The target is a TerB family tellurite resistance protein from Burkholderiales. Its site is a mostly helical surface where hydrophobic side chains lie among acidic ones.

Target sequence: MSETFNLSQLEAMWVLGLLLGEELPEHAASALEEGFDSEAILQLSICSPNEAEQIHQLFERILAEGGGGKMSKVDALKHYAKQISTSILSDKISPLEGAKLIWRATINSQEREFHELDSFIYAASEMEDRPEDKEFFEKAIREEAQRWEATDVSRNL

Starting minibinder, 86 residues: MSEKSLKEIIEELRGEFRELWEEAEQYKDEIDPAEQWERFREAAPENLDPDDTPEERLRKYGEAQIEVLRELIEEARRRRREEEGQ

This is the structural model for those sequences.
């Protein structure tokens, strides 16, 4: 059973610069409704969106208390790709939209030697250049998403 | 003991904080963000009970934080008044 509050997914988005601090109080409120009630989560849930420094420090404390807070950009890309793959397979986003999100995340990470997401990037690029091949590349993206959804991205360090 | 839901308590506390932060903005140069964070971190509810429900705990921590912010605002007012009195 998966939980709606997922600290590793939030950490991944945070590391990649894809999560706005102003979004964190609502995530903390959701965590409270799910039964997570640490002191830092309680305090974060009542922050105003404009309390950027307090939000940042509280979230880092939540990460540290949960055993995280040191996710590398490569590990964050793997977590994010798995998250987006799940969304593609559940039809929450289109294959092209998902592949583009993954592509942007790889650019923003500046991890130039990490190539494990290249299939998503290639398919997104080709769909823009060759729209007549849409069905082929959408199938390729879904097949890649199936592999990523099955991937164990648990932190081993 | 409150009978309000977690969501209702969160919104109530957010509203009270919003009003105080609007006032604190007038004194942003007299309130050091690092000092503010340290004061919030050190604030502990006087009546914390291990058997408190999440609702009770949230209210106690929220009220302690509100009191810290009120104190910071009052200290900032005093500092400004003292500076103007020179």
């Amino acid at each position: 059973m998966s939980e709606t509050f997922n600290l590793s997914q939030l950490e991944a988005m945070w590391v990649l610069g894809l999560l706005l601090g102003e979004e964190l109080p609502e995530h903390a409120a959701s965590a409270l409704e799910e039964g997570f009630d640490s002191e830092a989560i309680l305090q974060l849930s009542i922050c105003s969106p404009n309390e950027a420094e307090q939000i940042h420090q509280l979230f880092e404390r939540i990460l540290a208390e949960g055993g995280g807070g040191k996710m590398s950009k490569v590990d964050a890309l793997k977590h994010y790709a798995k998250q987006i793959s799940t969304s593609i397979l559940s039809d929450k986003i289109s294959p092209l939209e998902g592949a583009k999100l993954i592509w942007r995340a790889t650019i923003n990470s500046q991890e130039r030697e990490f190539h494990e997401l290249d299939s998503f990037i290639y398919a997104a690029s080709e769909m823009e250049d060759r729209p007549e091949d849409k069905e082929f590349f959408e199938k390729a993206i879904r097949e890649e998403a199936q592999r990523w959804e099955a991937t164990d991205v648990s932190r081993n360090l | 003991m409150s009978e309000k839901s977690l969501k209702e308590i969160i919104e109530e506390l957010r509203g009270e904080f919003r009003e105080l932060w609007e006032e604190a903005e007038q004194y942003k140069d007299e309130i050091d963000p690092a000092e503010q964070w340290e004061r919030f971190r050190e604030a502990a509810p006087e009546n914390l009970d291990p058997d408190d429900t999440p609702e009770e705990r949230l209210r106690k921590y929220g009220e302690a934080q509100i009191e810290v912010l009120r104190e910071l605002i009052e200290e900032a007012r005093r500092r400004r008044r003292e500076e103007e009195g020179q």

At the start, binder helix 1 lies against target P25, E26, A29, L32, S45, I46 and E51. Helix 2 reaches target Q54 and Q57, and helix 3 meets target D37, E39, L42 and Q43. All structures and effects reported here come from computational prediction of the interface, not from measurement. Each variant is made from and compared with the parent sequence, the best design so far.

## Variant 1: Y61L

The binder is altered by Y61L, and its predicted grip stays about the same. This helix 3 position trades target E39 for L42 and Q43, while binder Q65 loses target Q43. The gains and losses may cancel, and the parent sequence is kept.

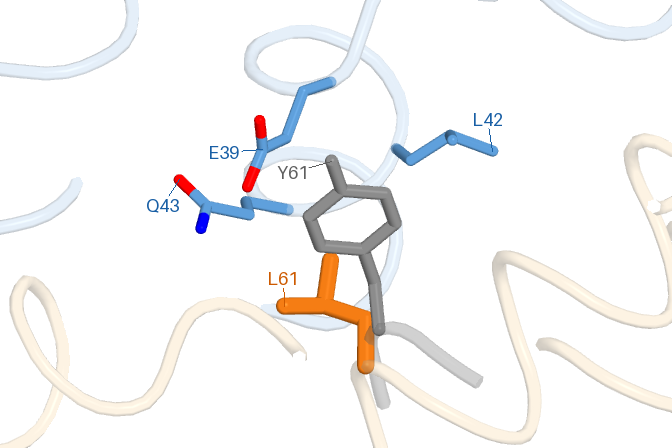
Y61L, with the old side chain gray, the new one orange, and target E39, L42 and Q43 blue. In every panel, a dashed line is a polar contact in that particular model; the description keeps to bonds found in a majority of the models.

## Variant 2: L58R

Upon L58R, the complex is predicted to form less readily. The helix 3 leucine rests against target L42, whereas the mutant cannot be placed reliably. A charged group probably suits this hydrophobic contact poorly, and leucine stays.

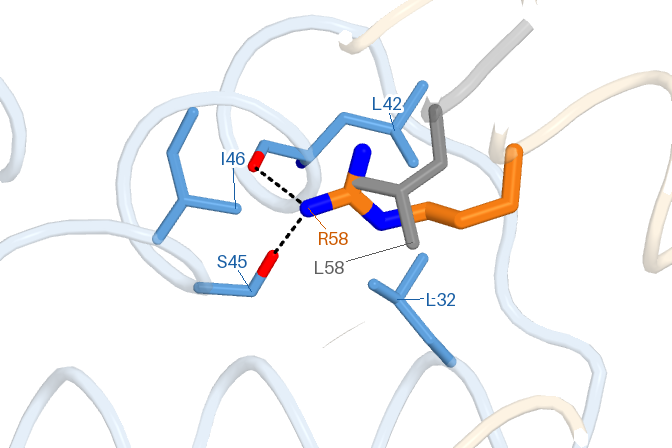
L58R beside target L32, L42, S45 and I46.

## Variant 3: W21F

Modeled here is W21F, which appears to leave binding about level. The smaller ring in helix 1 still meets target E51 but cannot hydrogen bond to it, suggesting that this bond is dispensable. Binder I10 gains target I46, and binder Q65 loses target Q43. The mutation is not kept.

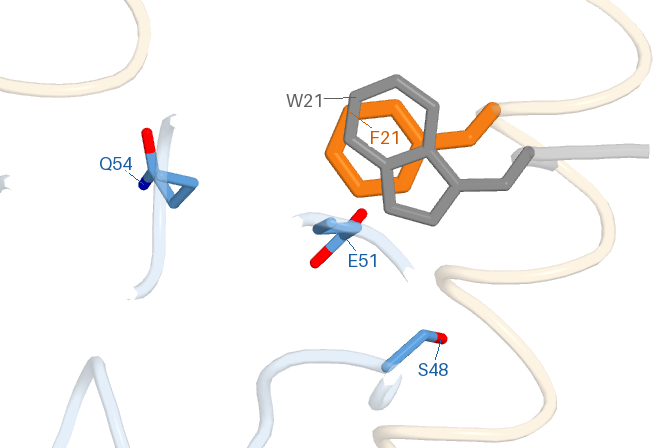
W21F with target S48, E51 and Q54.

## Variant 4: L6K/Q36R/P54S/G62A

Carrying L6K/Q36R/P54S/G62A, the binder is predicted to bind less well than the parent sequence, which stands. Beforehand, binder L6 contacts target L32, binder P54 and G62 only graze the site, and binder Q36 has no consistent partner. No dependable arrangement emerges afterward. Lysine beside a target leucine may be unfavorable, but the four effects cannot be separated.

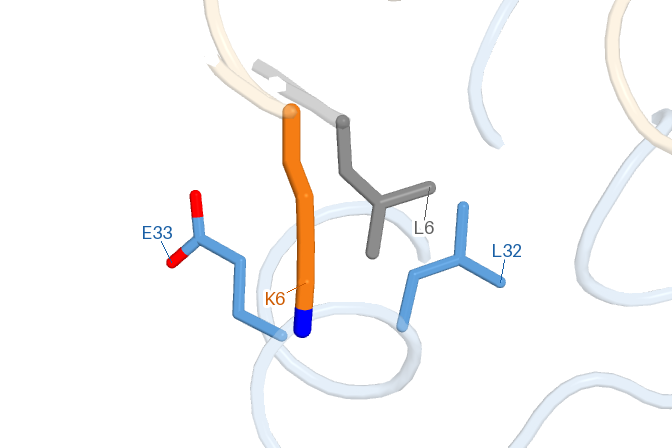
L6K laid onto the parent's pose, near target L32 and E33.

## Variant 5: R14K

According to the structural model, R14K decreases binding. In helix 1, the arginine hydrogen bonds to the backbone of target P25 and S45, forms a salt bridge with E26 and lies against I46. Lysine keeps the charge yet leaves the docking uncertain, suggesting that arginine's branched array of hydrogen bond donors matters. Arginine stays.

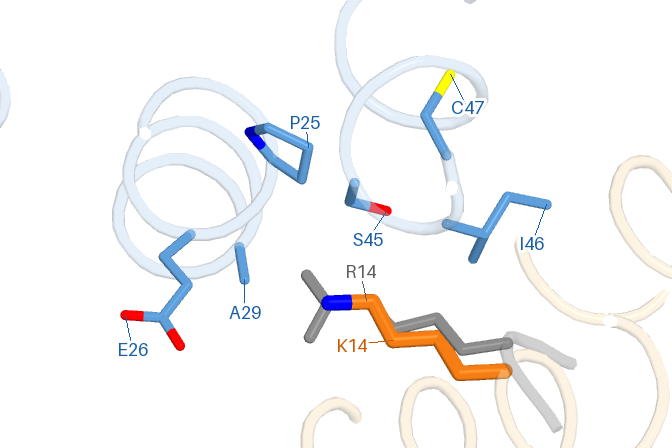
R14K among target P25, E26, A29, S45, I46 and C47.

## Variant 6: I10A/W37R/A44I/Y61L

The binder is altered by I10A/W37R/A44I/Y61L, and its predicted grip tightens. In helix 1, A10 keeps target S45 but gives up A29 and L32. In helix 2, R37 exchanges packing against target Q54 and Q57 for a salt bridge with E53, and binder I44 skims target E39 and Q43. Binder L61 again meets target L42 and Q43.

Elsewhere, binder K7 gains target A29 and E33, and binder R14 adds packing against target P25 while losing its salt bridge. Binder F17 leaves target I46, and binder W21 loses its hydrogen bond. Added positive charge plausibly suits this acidic site, but only Y61L has been tried alone, with little effect. All four mutations enter the parent sequence.

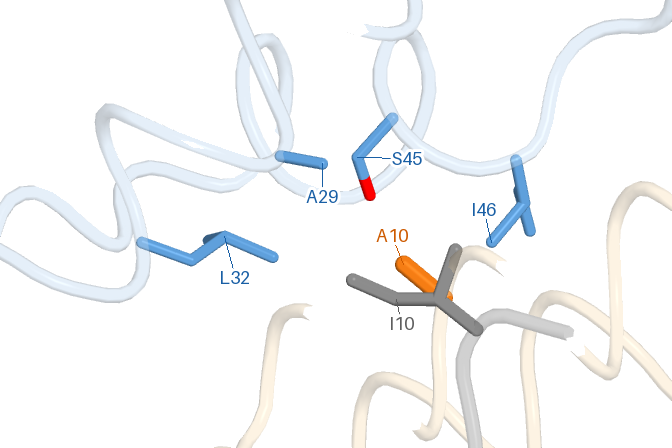
I10A with target A29, L32, S45 and I46.

## Variant 7: L6Q/R37V/P54V/R57F

Upon L6Q/R37V/P54V/R57F, the complex is expected to form far less readily. The replaced residues contact target L32, E53, D37 and L42, respectively, and the variant has no trustworthy placement. Removing two arginines near an acidic surface may contribute, as may making binder position 6 polar. The set is discarded.

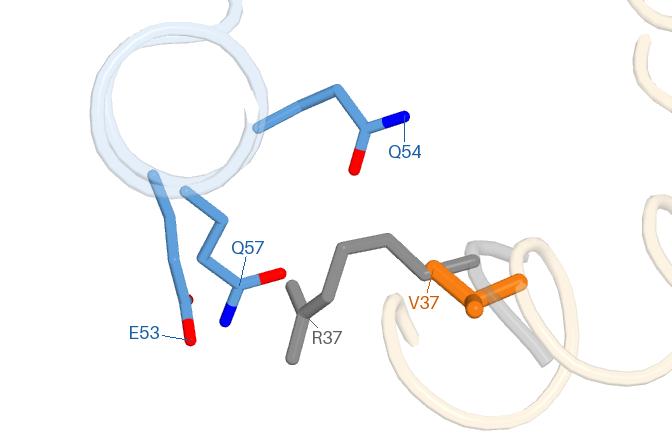
R37V laid onto the parent's pose, with target E53, Q54 and Q57.

## Variant 8: L58Q

Modeled in this case is L58Q, which appears to impair binding severely. The leucine's contact with target L42 gives way to an unresolved complex. Since both arginine and neutral glutamine do worse here, the likely need is for a nonpolar side chain. Leucine is retained.

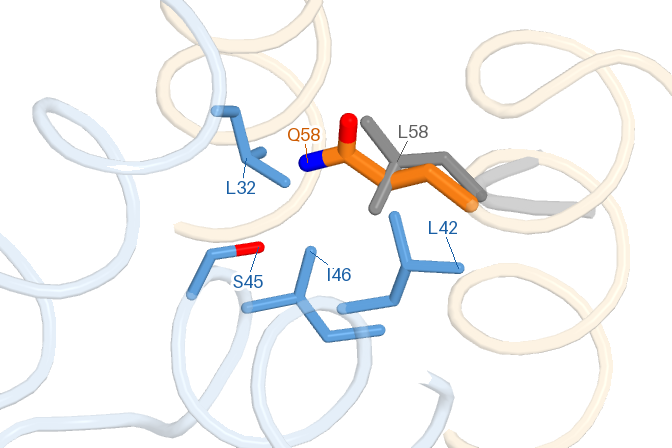
L58Q laid onto the parent's pose, near target L32, L42, S45 and I46.

## Variant 9: F40Y

Carrying F40Y, the binder is improved in predicted binding. The helix 2 phenylalanine only brushes target Q43 and Q54, and tyrosine adds an equally faint contact with I46. These contacts do not explain the gain. F40Y joins the parent sequence.

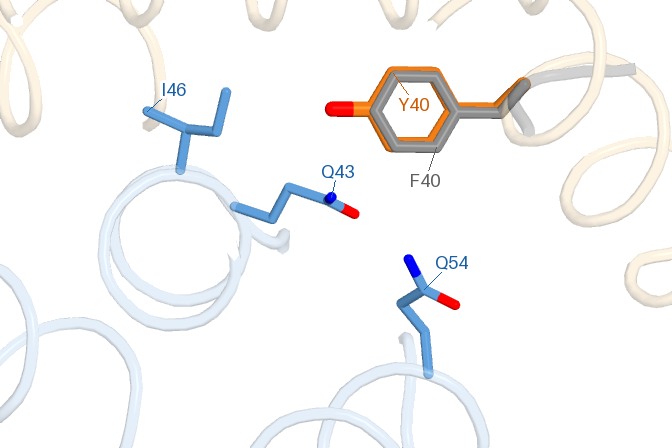
F40Y with target Q43, I46 and Q54.

## Variant 10: K7F/R14V/F17H/R18W

According to the model, K7F/R14V/F17H/R18W greatly decreases binding. In the parent's helix 1, K7 forms a salt bridge with target E33, R14 bonds to the target backbone, F17 lies against target S48 and E51, and R18 grazes target P49. The variant cannot be docked with confidence and is dropped. Losing the backbone bonds and three positive charges is a plausible cause, though no mutation is isolated.

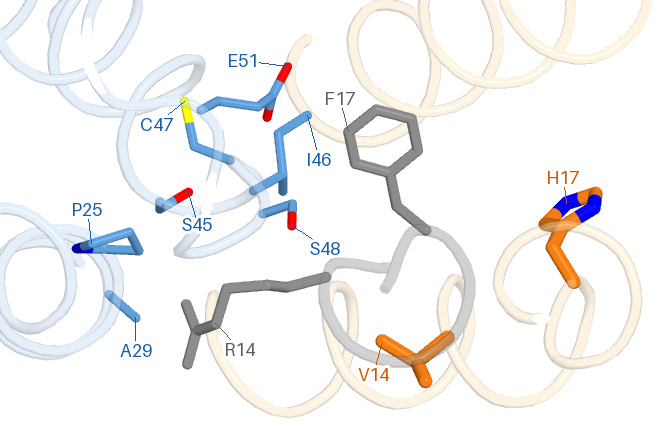
R14V/F17H laid onto the parent's pose, with target residues including P25, S45, S48 and E51.

## Variant 11: R14Y/R37H/L48R/R57M

The binder is altered by R14Y/R37H/L48R/R57M, and its computed grip loosens sharply. Besides R14, the binder loses R37, which contacts target E53 and Q54, and R57, which contacts target L42. Binder loop residue L48 is only marginally near target E39. The new contacts are uncertain, but the result fits a need for binder R14 without proving it. The parent sequence stands.

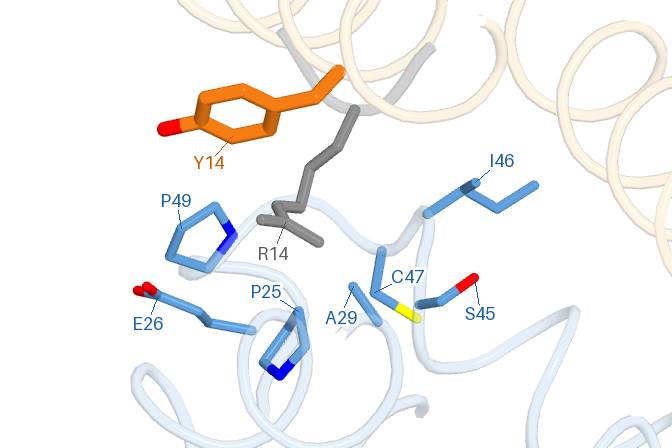
R14Y laid onto the parent's pose, with target residues including P25, E26, S45 and I46.

## Variant 12: I31F

Upon I31F, the complex is predicted to form less readily. Neither side chain at this loop position holds a lasting target contact. Binder K7 and R14 gain salt bridges to target E26, and K7 bonds to target S30, while binder W21 and R37 lose target E51 and E53, respectively. The contacts offer no clear explanation, and isoleucine stays.

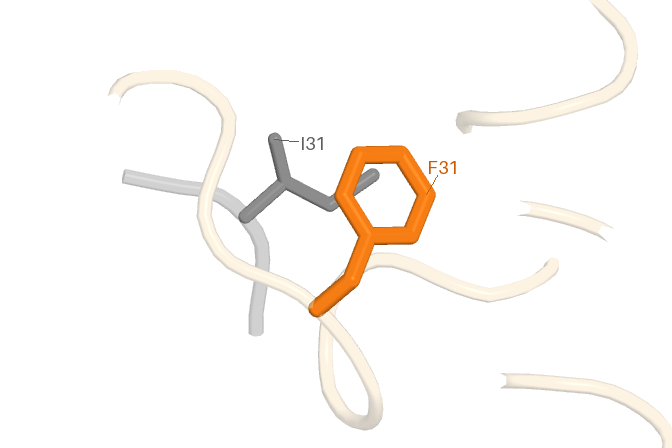
I31F, with no target residue close enough to be drawn.

## Variant 13: Q65Y

The mutation modeled is Q65Y, and it appears to impair binding greatly. In the current parent sequence, this helix 3 glutamine lies against target I46 and hydrogen bonds to its backbone. Tyrosine yields no reliable complex, perhaps because its rigid ring cannot reproduce that bond in the space available. Glutamine is kept.

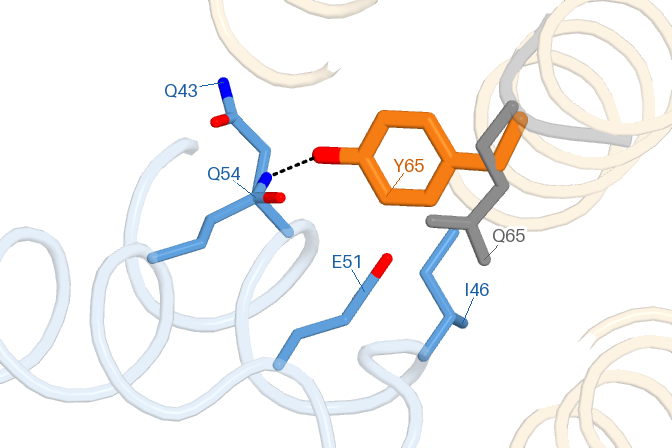
Q65Y with target Q43, I46, E51 and Q54.

## Variant 14: L61A

Carrying L61A, the binder is impaired in predicted binding. Alanine keeps target L42 but loses Q43. Binder Q65 loses its backbone bond, and binder R37 and P54 lose target E53 and D37, although binder S5 and L6 gain hydrogen bonds to target E33. With tyrosine and leucine comparable earlier, this position seems to need bulk. Leucine stays.

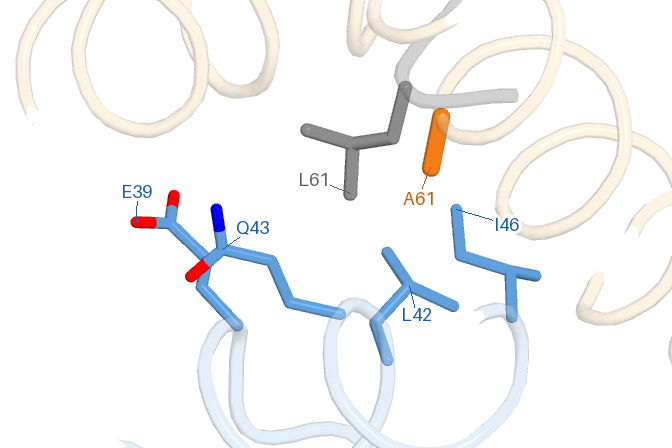
L61A with target E39, L42, Q43 and I46.

## Variant 15: A64L

According to the structural model, A64L increases binding. This helix 3 position has no persistent target contact before or after. Binder K7 and R14 gain salt bridges to target E26 and binder W21 loses target E51, but the same shifts accompany the unfavorable I31F, so they do not explain the gain. Leucine might improve packing within the binder. A64L is carried forward.

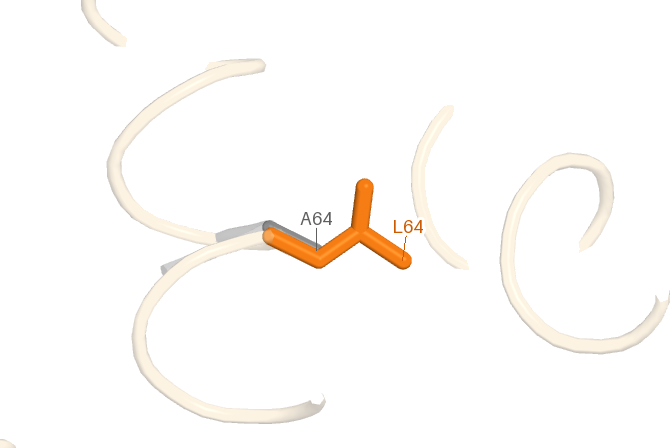
A64L, with no target residue near enough to be shown.

## The resulting design

Variant 15 is the best overall. It carries I10A/W37R/F40Y/A44I/Y61L/A64L, has a confidently modeled interface, and is predicted to bind far better than the start.

Final sequence: MSEKSLKEIAEELRGEFRELWEEAEQYKDEIDPAEQRERYREAIPENLDPDDTPEERLRKLGELQIEVLRELIEEARRRRREEEGQ

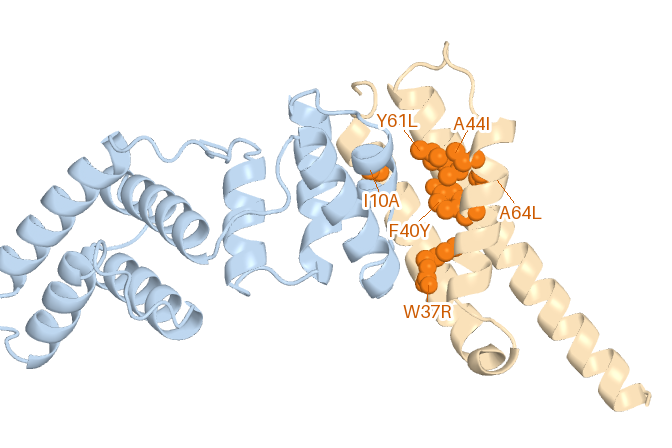
The final complex, with the target pale blue, the binder pale orange, and side chains that differ from the start as orange spheres.

## What the target wants

The predictions favor hydrophobic contacts at the center of the site: binder L6 on target L32, binder L13 on target I46, and binder L58 and L61 on target L42. They also favor arginine at binder position 14 and glutamine at 65, both of which hydrogen bond to the target backbone. Around these, binder K7 and R37 place positive charge near target E26, E33 and E53, though neither is tested alone. Tyrosine at binder position 40 and leucine at 64 help despite little or no direct contact.

In the binder, the predictions argue against polar residues at 58, alanine at 61, tyrosine at 65, phenylalanine at 31, and replacing R14, even with lysine.